The target, an SH3-like domain-containing protein from Alphaproteobacteria: MLAVAVAVVVAVPAAAQDPGAADEGPVTGPSGLPLPRFVSLGSNKVNLRIGPGIRYPVAWVYQRKGLPLEILRESEDWRNVRDPAGATGWMHRNMLSSGTRTAVVIGEIRQPLLRRPAADAEPVAEVEPGVVVTLLQCPLDGLHCRVETDRFQGWLARGALWGIHDSEAIE

The starting design, an 81-residue minibinder: RPVILPPERVAVPKEDSIVLPVRVRGRERKVTVVVASFDAAAVRREIRRLAERDPDIRRDLPSVIREAVRFLDRLRRFHRF

Backbone model:
């Protein structure tokens, strides 16, 4: 009448990890493209809606072609986007351009537009916060992006730009 | 040296609604309010009305209001409407 209980040690599977710890990089969305990702406005009049469909009210009307937006989610033809101020909403994918990369100068002070990708380089202009620039080149191992405005080309610090991820390069 | 200036207007409101990204119970949440005007007093008033029906907003009311007003200030500065 002596039952020897054999304790079965159940090995915890190696995949039993925190749910959020597995997301080491961009997730591929329903379109087959990475999320999140930066795109730009394709026209000078674009509705930002509170939901994914024409039935949803328009909250904002953007008036600046080339404004950078970050796509956070996708639902069929609709894109959930965030703008440089942090406003979010939905817009139709046809209103977005993935071919032209842009950024906004952020912060509270002017940024020097530099002749070379070095902090001590000579500036060609000063750029106010809120200016939209075209991204021509953002080397992965560099601290600056080569950018273009209507009148000037030069280098801005990556940390002063909203429109490119820290780990992202534009070659 | 020349100074490059931002565009005069980035976006204009179409409706009286603002979608506010605020933290509630430590998590980011999108709270939509309908306001008569795009100012801090109107936003505070509508958030207080939501708090009457939403215990999580009521619990965090001072921080939700502070975040919403700071976001409104960013919208006004950046959208330039």
């Amino acid at each position: 009448m002596l039952a020897v209980a054999v304790a079965v040690v159940v090995a915890v599977p190696a995949a039993a990890q925190d749910p959020g710890a597995a997301d080491e990089g961009p997730v591929t969305g329903p379109s087959g493209l990475p999320l999140p990702r930066f795109v730009s406005l394709g026209s000078n009049k674009v509705n930002l809606r509170i939901g994914p469909g024409i039935r949803y009210p328009v909250a904002w009307v953007y008036q600046r072609k080339g404004l950078p937006l970050e796509i956070l989610r996708e639902s069929e033809d609709w894109r959930n986007v965030r703008d440089p101020a942090g406003a979010t909403g939905w817009m139709h994918r046809n209103m977005l351009s993935s071919g032209t990369r842009t950024a906004v100068v952020i912060g509270e002070i002017r940024q020097p537009l530099l002749r070379r990708p070095a902090a001590d380089a000579e500036p060609v202009a000063e750029v106010e916060p809120g200016v939209v620039v075209t991204l021509l080149q953002c080397p992965l191992d560099g601290l600056h992006c080569r950018v273009e405005t209507d009148r000037f080309q030069g280098w801005l610090a990556r940390g002063a730009l909203w429109g490119i991820h820290d780990s992202e390069a534009i070659e | 040296r020349p100074v490059i200036l931002p565009p005069e207007r980035v976006a204009v409101p179409k409706e009286d609604s603002i979608v506010l990204p605020v933290r509630v119970r430590g998590r980011e949440r999108k709270v939509t309010v309908v306001v008569a005007s795009f100012d801090a007093a109107a936003v505070r008033r509508e958030i207080r009305r939501l708090a009457e029906r939403d215990p999580d907003i009521r619990r965090d009311l001072p921080s939700v209001i502070r975040e919403a007003v700071r976001f409104l200030d960013r919208l006004r500065r950046f959208h330039r409407f």

The site had two neighbouring parts. The binder's N-terminal loop and first strand ran along the target, making backbone hydrogen bonds to its Glu126 and Glu128 and then to its Gln63, Val61 and Ala59. The binder's second helix lay against the target's Trp60 and the stretch from Asp83 to Ala87. All structures and outcomes here were computed rather than measured, so any statement about binding is a prediction from a modelled interface.

The first mutant, E15M with I47V, scored above the starting design and replaced it. The binder's Glu15, in a loop, had only grazed the target's Val58 and Ala59, whereas methionine packed against both and against Pro57. A flexible nonpolar chain plausibly suited this hydrophobic patch better than a carboxylate. Position 47, in the first helix, made no lasting target contact, though its share of the gain could not be separated.

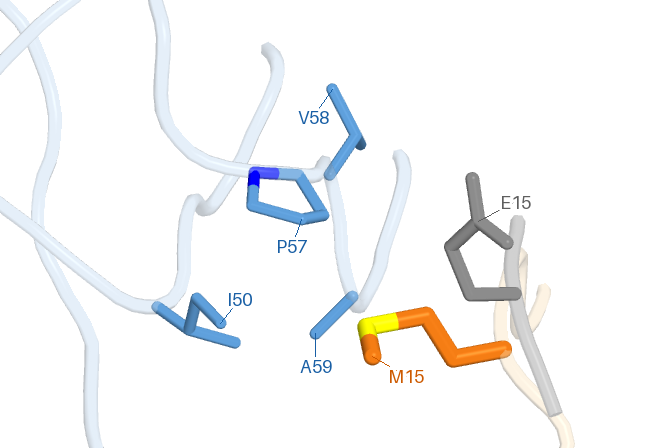
E15M beside the target's Pro57, Val58 and Ala59, with the old side chain gray, the new one orange and target residues blue. In every panel, a dashed line is a polar contact in that particular model; only those that persist from model to model count as bonds in the text.

P7G, R9G and F78D together scored far below the best design so far, and no reliable pose emerged. The binder's Pro7 had rested on the target's Arg64, Arg9 had brushed Gln63, and the helical Phe78 had covered Ala85 and Val104. Two glycines may have loosened the loop, while aspartate offered a charge to a nonpolar surface.

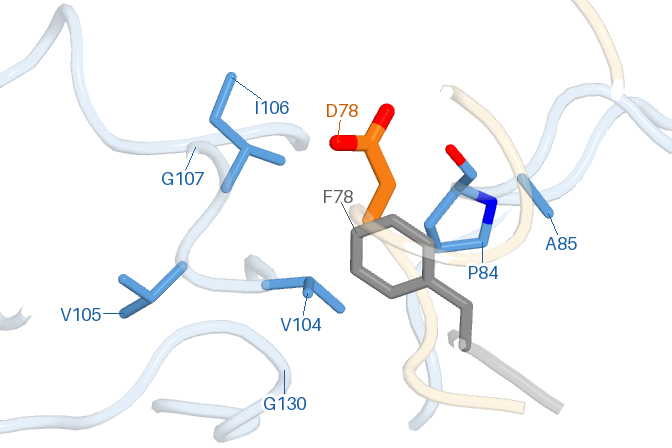
F78D overlaid on the earlier pose, near the target's Pro84, Ala85 and Val104.

The combination of L5H, P13T and H79R also scored far below the best design so far, with no dependable placement on the target. It altered three contacts at once: the binder's Leu5 on the target's Glu128, Pro13 on Trp60, and His79, which touched Trp60 and hydrogen-bonded to Asp83. Any of them could have mattered.

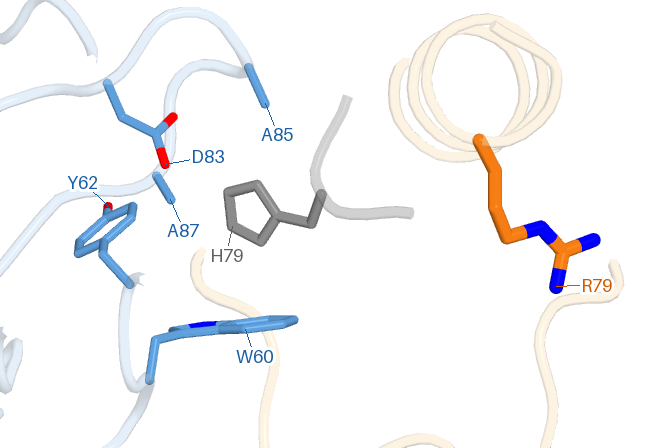
H79R overlaid on the earlier pose, near the target's Trp60, Tyr62 and Asp83.

A mutant carrying P6G, F78Y and R80Y scored far below the best design so far. The binder's Tyr78 reached the target's Ile106 and the backbone of Gly107, and Tyr80 engaged Trp60 and Asp83. However, the pose shifted, the binder's His79 lost those same two partners, and Gly6 kept little of proline's packing on the target's Glu128, Gly130 and Val131. The new contacts apparently did not repay the lost ones.

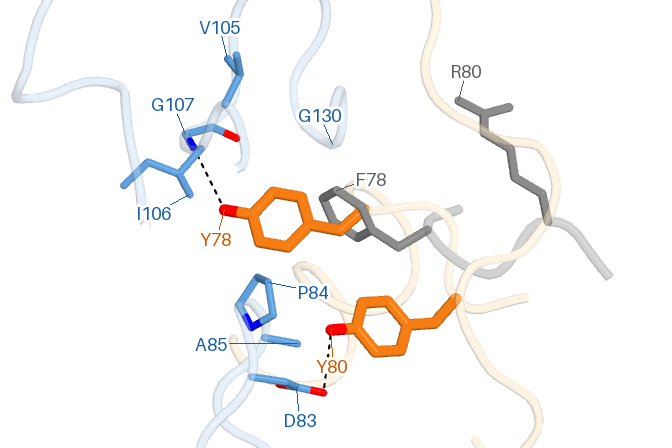
F78Y and R80Y near the target's Asp83, Ala85, Ile106 and Gly107.

With M15G, K30Y and H79R, the design again scored far below the best so far. Glycine gave up nearly all the packing of the binder's Met15, and Tyr30, in the third strand, lost lysine's hydrogen bond to the target's Thr88. The binder's Arg79 stayed on the target's Trp60, hydrogen-bonded to Tyr62 and formed a salt bridge with Asp83, yet this attractive chemistry did not rescue the mutant.

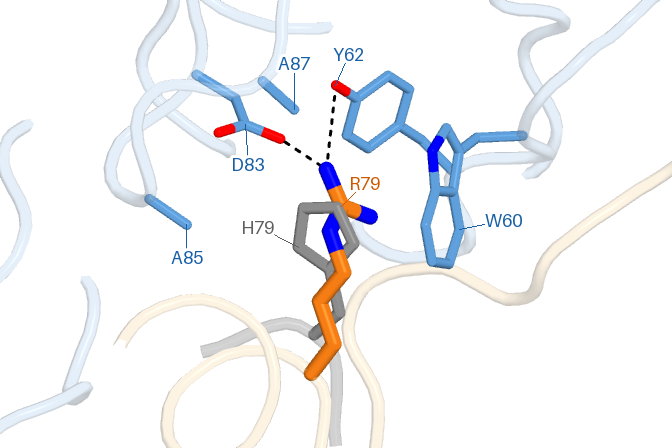
H79R among the target's Trp60, Tyr62 and Asp83.

K14Q, P21V and S63D scored above the best design so far and were carried forward. The binder's Gln14 kept lysine's backbone bond to the target's Ala59 and extended its packing from Val58 and Val61 to Ala59 and Trp60, perhaps because a neutral chain settled more easily there. The binder's Val21, in the second strand, met the target's Val10, while position 63 remained out of contact. The binder's Ala11 and Ile18 also gained contact with the target's Trp60, although some contacts were lost, including Lys30's bond to Thr88.

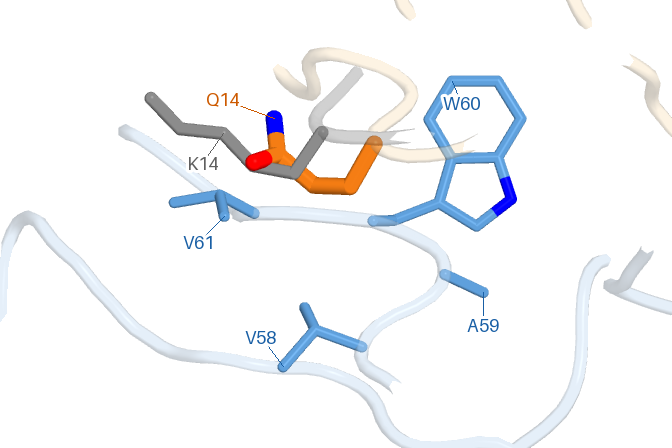
K14Q along the target's Val58, Ala59, Trp60 and Val61.

The pair K30V and V34P scored far below this new best design. Neither position, both in the binder's third strand, held a steady target contact before or after, and a few contacts with the target's N-terminal segment even appeared elsewhere. The contacts did not explain the drop.

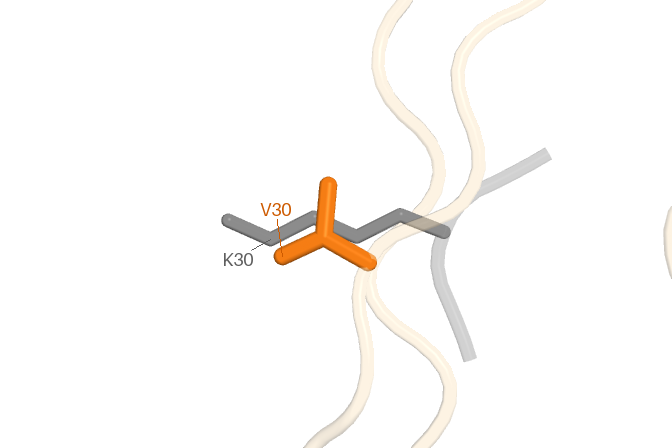
K30V, with no target residue close enough to be drawn.

S17T, V34P and F78Y scored above the best design so far, and all three were kept. The binder's Tyr78 preserved phenylalanine's packing on the target's Pro84, Ala85, Val104 and Gly130, and added Ile106 and a hydrogen bond to the backbone of Gly107. Tyrosine can cover a nonpolar surface while offering its hydroxyl to a polar edge, which made it the likeliest contributor, since the binder's Thr17 and Pro34 had no steady target contacts. Both F78Y and V34P had appeared in poorer mutants, so their companions evidently mattered.

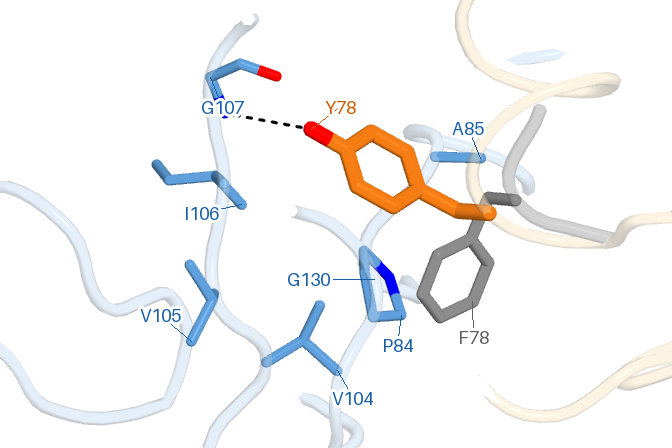
F78Y beside the target's Pro84, Ala85, Val104, Ile106 and Gly107.

Introducing V12F, I18M and E67S gave a mutant that scored far below the best design so far. The binder's Phe12 retained the backbone bond to the target's Val61 and the packing on Gln63, Met18 stayed on Trp60, and the helical position 67 remained out of contact. The loss had no clear cause at the interface, although replacing two β-branched residues may have weakened the binder's strands.

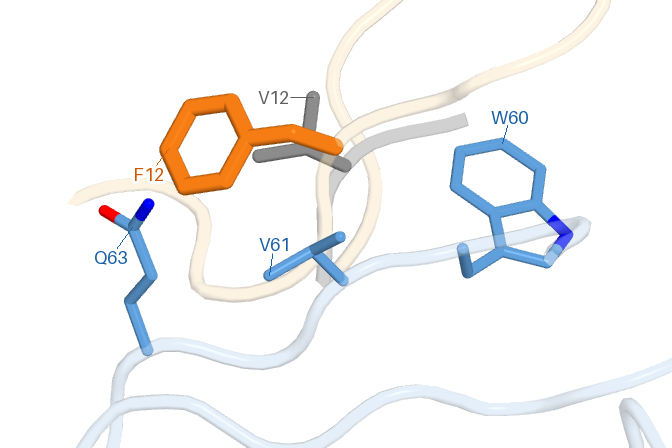
V12F near the target's Trp60, Val61 and Gln63.

The mutant with P2A, E67L and Y78E scored far below the best design so far. The binder's Ala2 kept proline's contacts with the target's Glu126 and Phe152, and Leu67 picked up Val4. Glu78, however, held none of tyrosine's contacts. The pose shifted, and the binder's Arg74 and Arg77 lost their bonds to the target's backbone at Ala85 and Gly107. As with aspartate, an acid seemed a poor match for this largely nonpolar patch.

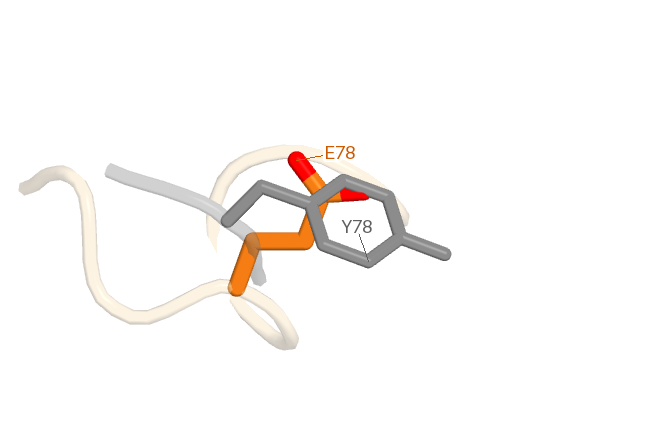
Y78E, with the old binder overlaid on the new pose and no target residue close enough to be drawn.

Restoring two original residues, through Q14K and Y78F, scored far below the best design so far. The binder's Lys14 no longer packed on the target's Ala59 and Trp60. Phe78 kept most of the ring contacts and added the target's Leu67, but lost Ile106 and the Gly107 bond, and the binder's Arg77 also let go of Gly107. This supported Gln14 and Tyr78 as a pair without ranking them.

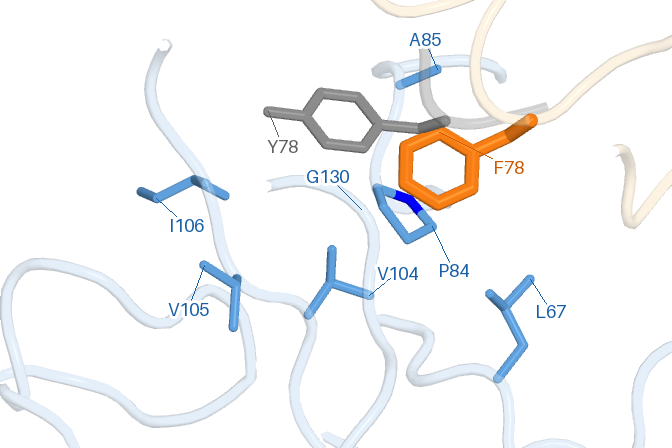
Y78F near the target's Leu67, Pro84, Ala85, Val104 and Ile106.

A11P, R77N and Y78F scored far below the best design so far and yielded no trustworthy pose. The mutations replaced both binder residues that had bonded to the target's Gly107. They also put proline, which lacks a backbone NH, into the binder's first strand, where Ala11 had lain against the target's Trp60 and Tyr62. Either disturbance might have sufficed.

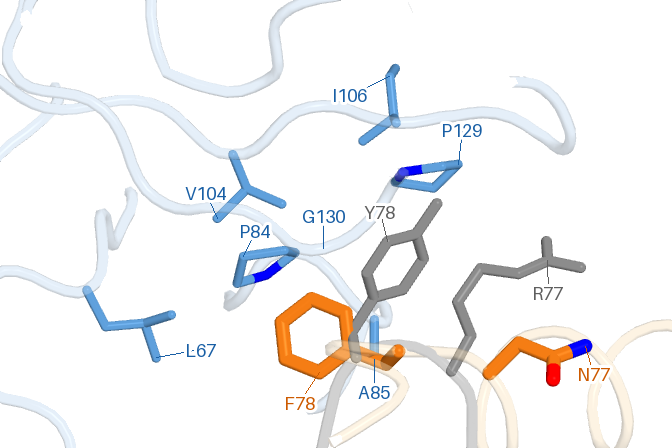
Y78F and R77N overlaid on the earlier pose, near the target's Ala85, Val104, Ile106 and Pro129.

A mutant combining P6T, V19F and V21M scored below the best design so far. The binder's Thr6 exchanged proline's packing on the target's Gly130 and Val131 for Glu128. The pose shifted, with the binder's Val3 bonding to the target's Glu126 and Arg1 leaving Pro123, Val124 and Ala125, which suggested that the loop had slipped. The larger Phe19 and Met21 held the target's N-terminal segment less than the binder's valines had.

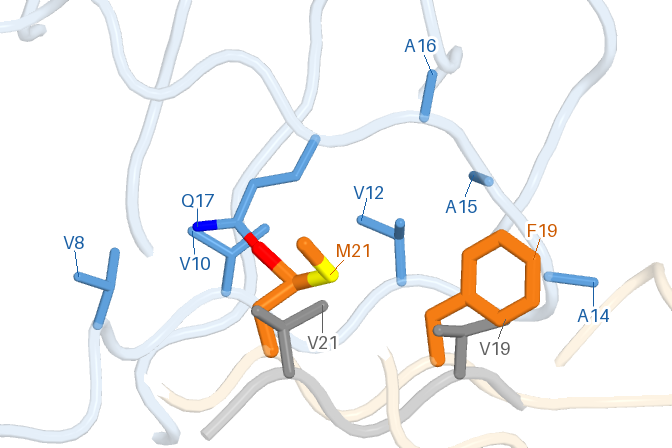
V21M and V19F near the target's Val8, Val10 and Val12.

P2L, V12Y and R23M together scored far below the best design so far. The binder's Leu2 moved onto the target's Pro123 and Val124, losing the Glu126 backbone bond and the Phe152 contact that both proline and alanine had made. The binder's Ile4 also left the target's Phe152, so the loop's anchoring probably suffered. The binder's Tyr12 kept valine's contacts, and Met23 merely skimmed the target's Ala5 and Val9.

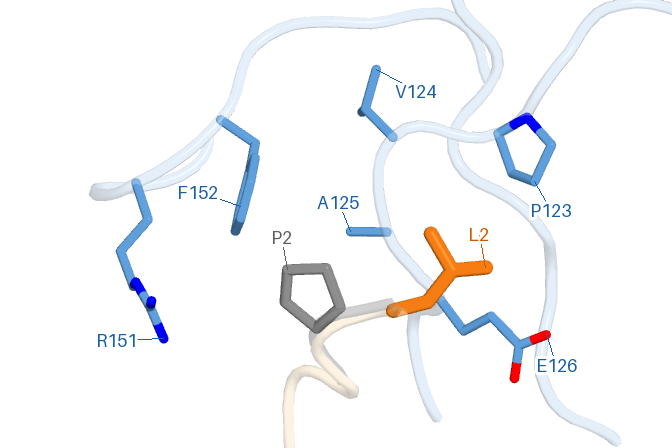
P2L near the target's Pro123, Val124, Glu126 and Phe152.

With V21I, R23W and F81V, the mutant scored below the best design so far, even though the binder's Ile21 and Trp23 gained backbone bonds to the target's Ala7 and Ala5. The binder's terminal Val81 still touched the target's Trp60, but may have covered the indole less well than phenylalanine. The contacts alone did not account for the decline.

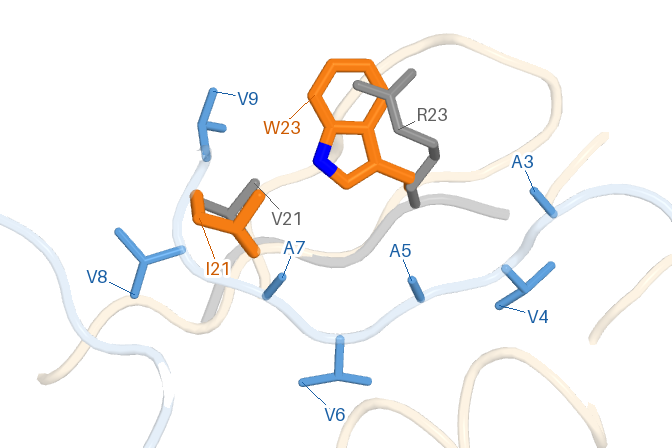
V21I and R23W along the target's segment from Ala3 to Val9.

The best design overall was the one made by adding S17T, V34P and F78Y, and it also carried E15M, I47V, K14Q, P21V and S63D. It scored far above the starting design, with a confidently predicted interface.

Its sequence: RPVILPPERVAVPQMDTIVLVVRVRGRERKVTVPVASFDAAAVRREVRRLAERDPDIRRDLPDVIREAVRFLDRLRRYHRF

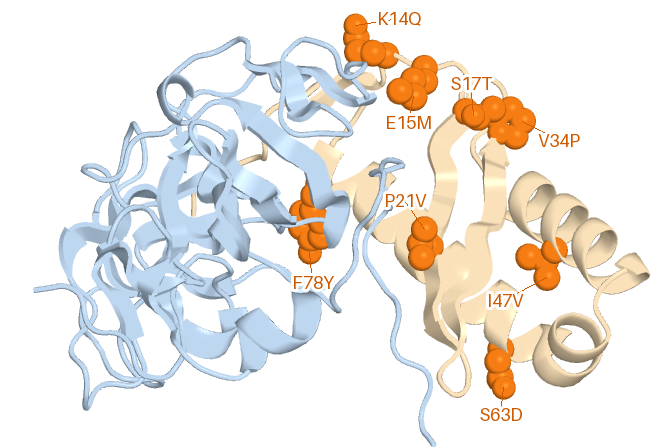
The final complex, with the target pale blue, the binder pale orange and side chains that differ from the start as orange spheres.

The predictions favored an extended binder segment whose backbone bonded to the target at positions 2, 4, 10, 12 and 14. Along it, they favored prolines at 2 and 6, nonpolar Ile4 against the target's Val127, Val131 and Phe152, and compact Ala11 and Val12. Neutral Gln14 and nonpolar Met15 suited the target's stretch from Pro57 to Val61. The target's Trp60 was a hub, surrounded by the binder's Ala11, Pro13, Gln14, Ile18, Leu75, His79 and Phe81. On the helix, the preferred arrangement was Tyr78 over the target's Pro84, Ala85, Val104 and Ile106, with His79 bonding to Asp83 and the binder's Arg74 and Arg77 bonding to the target's backbone.

The predictions disfavored mutants with an acid at binder position 78, arginine at 79, an aromatic residue at 12, proline at 11, or glycine in place of a packing loop residue. Because mutations always came in groups, these preferences remained inferences, and extra contacts alone did not guarantee better predicted binding.